# Fitting a helical minibinder to an ATP-binding sugar transporter

How could a small helical protein hold on to a surface that is both greasy and charged? This site on an ATP-binding sugar transporter mixed leucine, valine and isoleucine with lysine and arginine, across helices, strands and loops. A partner had to cover the hydrocarbon without stranding charges away from water.

The target, possibly one domain of the transporter: MPLPLKKAVDSLFNRCGTIGNYQGRGVLFLLIEPDEVVGVGFVKAHTDTHFMKIRMSDAPDLAVGDTIETDAVTYRVHKEPVKDIHNLVWSVDVLCN

The 72-residue starting binder: SRRMRLRRYRRQARRARARLRQMPSAEAQDLADDIQDAIYYIEDALEYGDESRLELLEIWAKKLLADARRIL

The two are predicted to dock like this:
């Protein structure tokens, strides 16, 4: 029997997600990479913006300026988070340092 | 196209699931169950899906297939 949609989302994040620190808590996030551009002229080097998915259950009040920290990179929410049609997943533009 | 890629992943996932079901380990059976759920949602999304759901399902399917290759 298939899982309810929330459980499917949780399974996806558990298998595919990366752990970060959000407000002192461990949360799972996904980075959505654009099609890889192996471009001449350093296009990759000038791109600091990434798209991130975070479960709404992990960050119900996610807002512009919030950060998700990892050992290597801190991501900062750049634009107002957008909910999916099921209100389960945030889609956010983030900047990394 | 993304729909074509998802149909290809579904085909690969069905084959991987069949092989995992033949293995006695709990890890293999748990992975096969996850793949079965992913196939269900891929089929649903191809019929009714919005683009963002298809994107997430592609991410999920790729990871499941990579995990299957690790233990098959």
């Amino acid at each position: 029997m298939p899982l309810p949609l929330k459980k499917a989302v949780d399974s996806l994040f558990n298998r595919c997600g990366t752990i970060g620190n959000y407000q002192g808590r461990g949360v799972l996030f996904l980075l959505i990479e654009p099609d890889e551009v192996v471009g001449v002229g350093f296009v990759k080097a000038h791109t600091d913006t990434h798209f991130m998915k975070i479960r709404m259950s992990d960050a119900p009040d996610l807002a512009v300026g919030d950060t998700i920290e990892t050992d290597a990179v801190t991501y900062r929410v750049h634009k107002e988070p957008v909910k999916d049609i099921h209100n389960l997943v945030w889609s956010v533009d983030v900047l990394c340092n | 196209s993304r729909r074509m890629r998802l149909r290809r992943y579904r085909r690969q996932a069905r084959r991987a699931r069949a092989r995992l079901r033949q293995m006695p380990s709990a890890e293999a059976q748990d992975l096969a169950d996850d793949i079965q759920d992913a196939i269900y949602y891929i089929e649903d999304a191809l019929e009714y899906g919005d683009e963002s759901r298809l994107e997430l399902l592609e991410i999920w399917a790729k990871k499941l297939l990579a995990d299957a290759r690790r233990i098959l």

All structures and effects on binding here were computed predictions, never measurements. Each design added mutations to the best binder so far, the baseline, and was compared with it.

## 1. D37→T and L64→F

We begin on the binder's second and third helices, where D37 rested against target L3 and L64 against target R15. Changing them to threonine and phenylalanine was predicted to impair binding. The complex could no longer be modelled reliably, so there were no contacts to read, and neither mutation could be blamed alone.

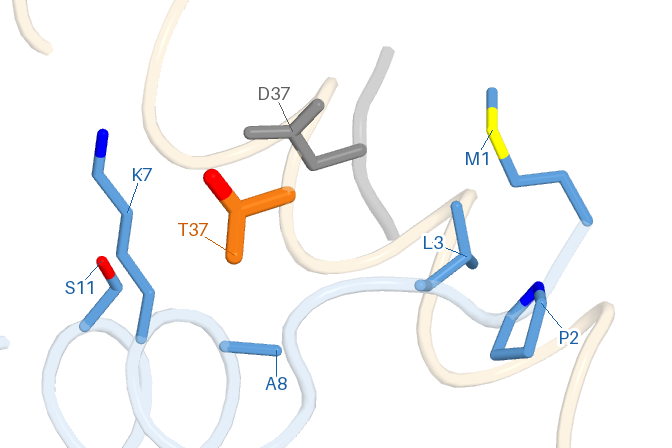
D37→T near target L3, K7, A8 and S11, with the old side chain gray, the new one orange and target residues blue. Only one of the repeated predictions is pictured each time, with dashes for its possible hydrogen bonds; the text goes by what most predictions agree on, which may be fewer bonds.

## 2. D34→F and I59→V

Binder D34 formed a salt bridge with target R15, while I59 touched target C16. For this pair, the prediction was impaired binding. F34 lay against target S11 and R15, V59 met target I32, and the binder shifted, losing contacts with target P2 and L3. A phenyl ring cannot replace a negative charge, so the broken salt bridge was a plausible cause.

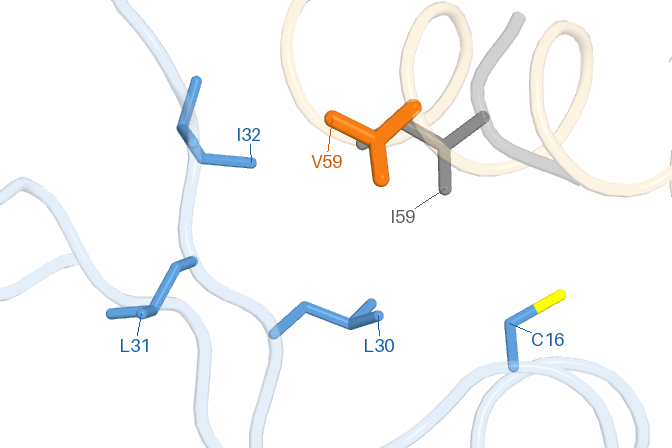
I59→V beside target C16, L30 and I32.

## 3. D34→K and Y41→A

Here the same aspartate, partner to target R15, changed along with Y41, which covered target L3, L5 and A8 and hydrogen-bonded to the backbone of L3 and L5. Binding was predicted to be severely impaired, and no dependable arrangement emerged. Lysine would face a like charge, and alanine would leave a nonpolar patch uncovered. Either might have sufficed.

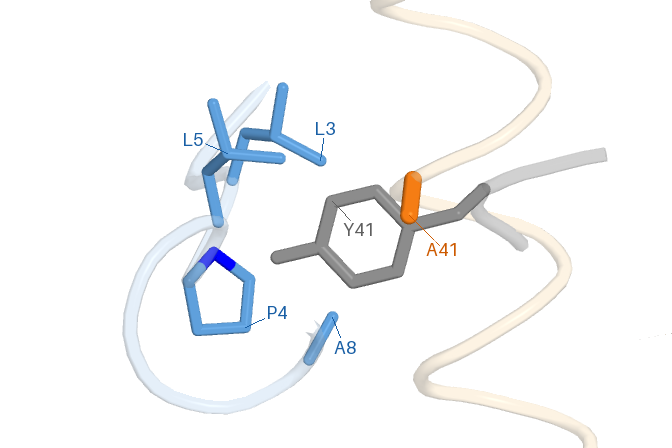
Y41→A beside target L3, L5 and A8.

## 4. Y41→R

What about changing only that tyrosine, the binder's cover for target L3, L5 and A8? Arginine was predicted to impair binding sharply, again leaving the binder's placement uncertain. Although large and able to donate hydrogen bonds, arginine is flexible and charged, probably a poor substitute for an aromatic ring among leucines.

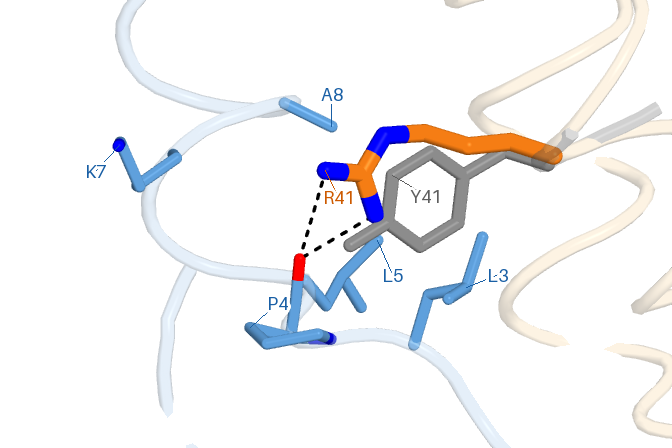
Y41→R near target L3, L5, K7 and A8.

## 5. R53→Q and I59→V

On the binder's third helix, R53 had no consistent partner, and I59 sat against target C16. Together these mutations were predicted to improve binding, and the design became the baseline.

Q53 touched target I85 and hydrogen-bonded to target H86, while V59 only grazed target C16, L30 and I32. Binder D37 and R2 gained salt bridges to target K7 and D35, respectively. Neutral glutamine may have suited the histidine's loop better than arginine, though neither mutation was tested alone.

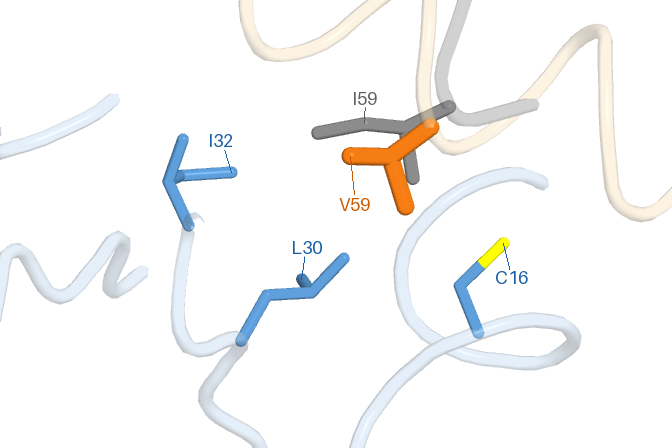
I59→V with target C16, L30 and I32.

## 6. L31→F and L56→N

Binder L31 brushed target R15, whereas L56 nestled among target L12, L30, K53 and V89. The substitutions were predicted to impair binding. F31 leaned on the arginine, and N56 hydrogen-bonded to target K53 and still touched L12, but lost L30 and V89. A polar amide was probably poor payment for that hydrophobic contact, although F31 may have contributed.

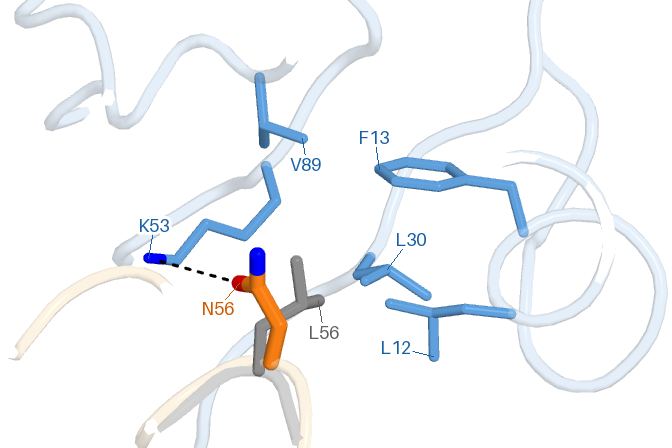
L56→N among target L12, L30, K53 and V89.

## 7. K62→R

Binder K62, on the third helix, made no lasting contact with the target. With arginine there, predicted binding was essentially unchanged, and the baseline stood. R62 found no partner either, as we might expect when one positive side chain replaces another outside the interface.

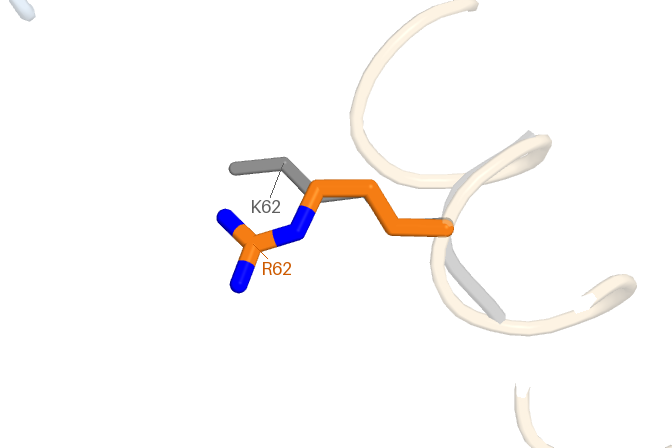
K62→R, with no target residue close enough to draw.

## 8. K63→Y

Its neighbour K63 lay against target R15 and C16. Tyrosine here was predicted to impair binding greatly. Yet Y63 touched the same residues, so local contacts did not explain the loss. Elsewhere, binder D37 lost its salt bridge to target K7, and Y41 and L56 lost nonpolar contacts. Perhaps the rigid ring disturbed the wider fit.

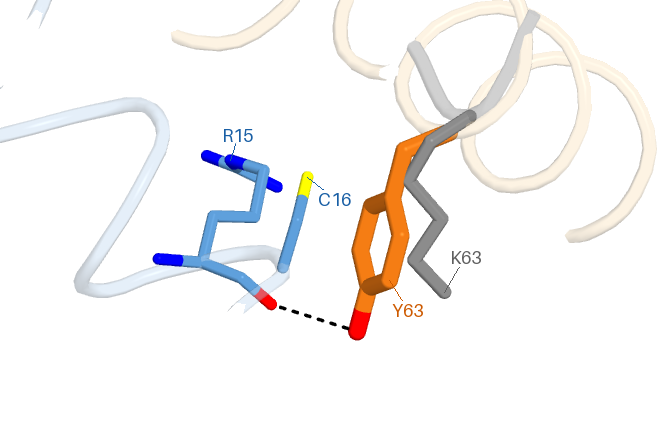
K63→Y beside target R15 and C16.

## 9. W60→F

Binder W60 spread across target A8, S11, L12 and C16. The smaller phenylalanine was predicted to improve binding greatly, and it entered the baseline.

F60 reached target L12, F13, C16 and L30, a more uniformly hydrophobic set. Binder L31 and D34 settled against target R15, and A38 against target L12, although Y41 and L56 gave up some contacts. This lone mutation earned the credit; its compact ring probably fitted where the bulkier indole could not, letting the helices sit closer.

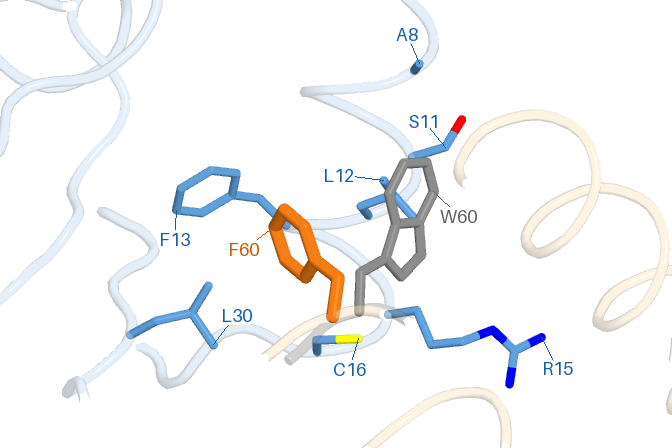
W60→F among target A8, L12, F13, C16 and L30.

## 10. A26→P

Binder A26, near the start of the second helix, had no regular contact with the target. Proline made no appreciable difference to predicted binding and was not kept. It too stayed clear of the target. A helix's first turn often tolerates proline, because the backbone there needs no amide hydrogen for helical bonding.

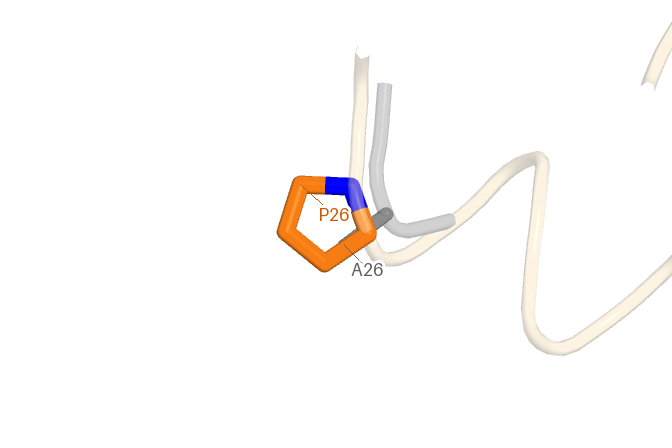
A26→P, with no target residue within drawing range.

## 11. E55→L and L56→P

Binder E55 touched target I32 and formed a salt bridge with target K53, while L56 contacted target F13, K53 and V89. This design was predicted to impair binding. The binder shifted, leaving both new residues against target I32. Charge pairing and the leucine's contacts had disappeared together, and proline may also have distorted the helix.

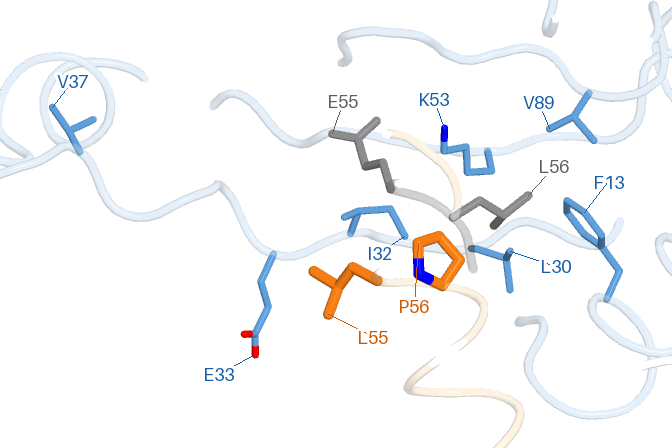
E55→L and L56→P near target F13, I32, K53 and V89.

## 12. V59→T

In the baseline, binder V59 leaned on target I32. Predicted binding held about level with threonine, so valine remained. T59 kept the contact, presumably because the two side chains have nearly the same branched shape and this spot could accommodate a hydroxyl.

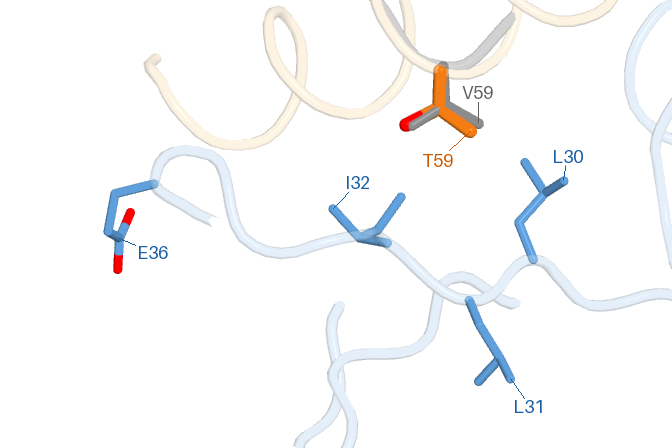
V59→T near target L30 and I32.

## 13. D34→K and L64→K

Both binder positions bordered target R15: D34 through its salt bridge, and L64 through a contact that extended to target L12. Lysines at both were predicted to impair binding severely. No trustworthy complex could be modelled. Repulsion from the arginine was a natural explanation, though each lysine's share remained unknown.

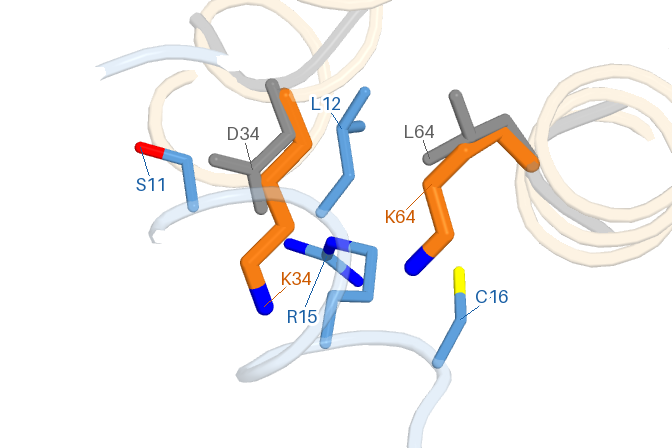
D34→K and L64→K laid onto the baseline's pose, near target S11, L12, R15 and C16.

## 14. E55→Q and K62→R

Binder E55 touched target I32 and paired with target K53, while K62 had no steady partner. The prediction showed little change in binding, and the baseline stayed. Q55 lost the salt bridge but lay against target I32 and F51; R62 remained unengaged. That bridge seemed dispensable, or the new contact compensated.

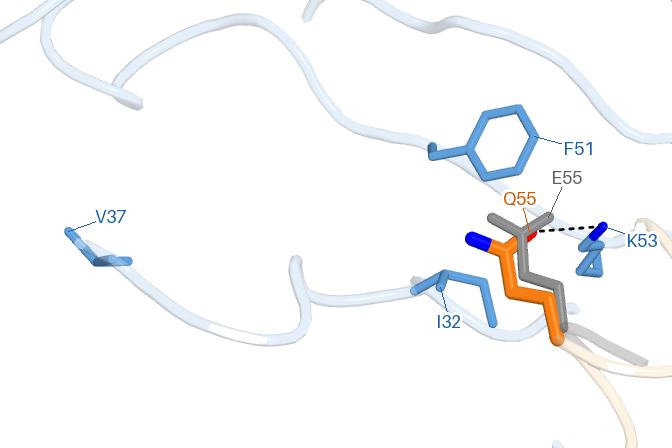
E55→Q beside target I32, F51 and K53.

## 15. L57→A and L64→V

Binder L57 had no persistent target contact, whereas L64 touched target L12 and R15. Trimming both was predicted to improve binding, giving a new baseline.

A57 remained out of contact, and V64 merely skimmed the arginine. Binder Y41 regained target A8, L56 regained target L12, and Q53 again hydrogen-bonded to target H86, while a few other contacts lapsed. Less bulk may have let the helices settle differently, but the benefit could not be assigned to either mutation.

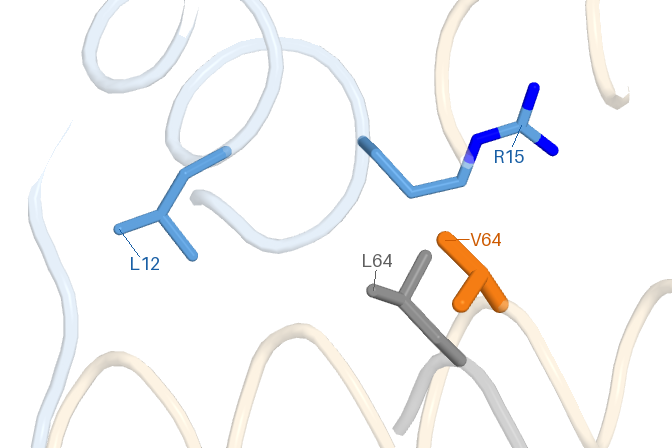
L64→V near target L12 and R15.

## 16. Q22→A and D33→E

Neither Q22, on the binder's first helix, nor D33, on its second, regularly touched the target. Their replacement left predicted binding much as it was, and neither was adopted. A22 stayed away, but the longer E33 formed a salt bridge with target K7. Exposed charge pairs often add little, since water already stabilizes both partners.

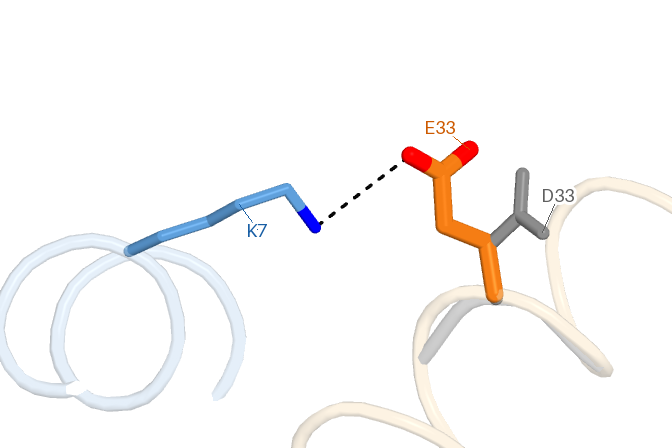
D33→E beside target K7.

## 17. L56→V and K63→Y

Binder L56 contacted target L12, K53 and V89, and K63 lay along target R15 and C16. Impaired binding was predicted for the combination. The shorter V56 no longer reached target V89, while Y63 retained only target C16. Because tyrosine had already been unfavorable alone, valine's own cost was unclear.

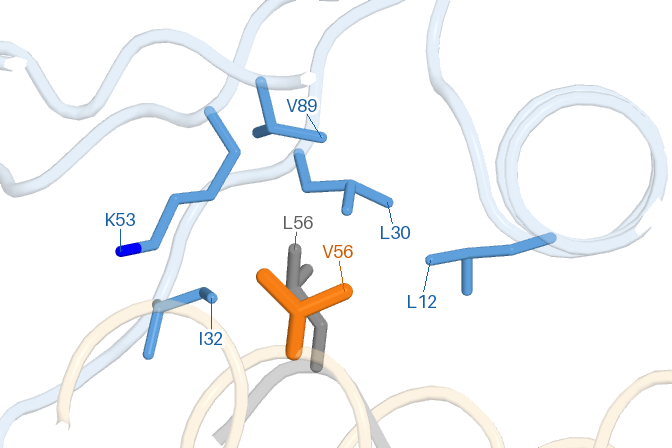
L56→V among target L12, K53 and V89.

## 18. D50→V and E55→Q

In a binder loop, D50 touched target I85 and hydrogen-bonded to its backbone; E55 paired with target K53. Removing both charges was predicted to leave binding about the same, so the baseline held. V50 lost contact, Q55 met target I32, and binder D44 touched target H86 as Q53 lost its hydrogen bond there. These peripheral polar contacts appeared exchangeable.

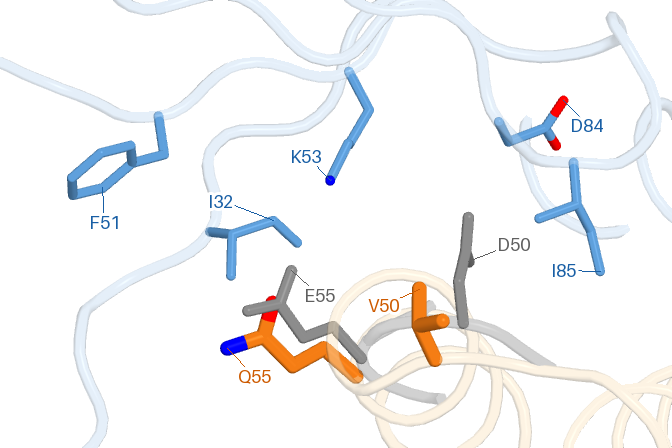
D50→V and E55→Q near target I32, K53 and I85.

## What this target asked of a binder

The best binder was design 15, carrying R53→Q, L57→A, I59→V, W60→F and L64→V. It had a confidently modelled interface and was predicted to bind far better than the start.

Its sequence: SRRMRLRRYRRQARRARARLRQMPSAEAQDLADDIQDAIYYIEDALEYGDESQLELAEVFAKKVLADARRIL

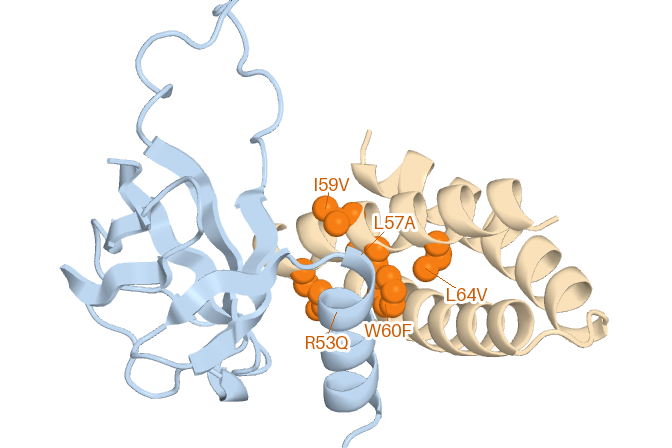
The final complex, with the target pale blue, the binder pale orange and side chains that differ from the start shown as orange spheres.

The predictions favored a well-fitted hydrophobic center around target L12. Binder position 41 suited tyrosine, covering target L5, A8, V9 and L12. Position 60 preferred phenylalanine to tryptophan, the clearest single gain. Position 56 did best with leucine reaching target V89, although its replacements were always tested with another mutation. Valines at 59 and 64, alanine at 57 and glutamine at 53 were favored as parts of pairs.

Around that center, the favored design met the target's positive charges with aspartates: binder D34 and D67 with target R15, and D37 with target K7. Binder K63 lay along target R15 and C16, while the charges at binder positions 50 and 55 seemed optional.

The predictions argued against arginine at binder position 41 and tyrosine at 63. Less directly, they discouraged removing the acid at 34, placing lysines beside target R15, or making 56 shorter or polar. Shape and charge compatibility appeared to matter more than added bulk or an extra bond at the rim.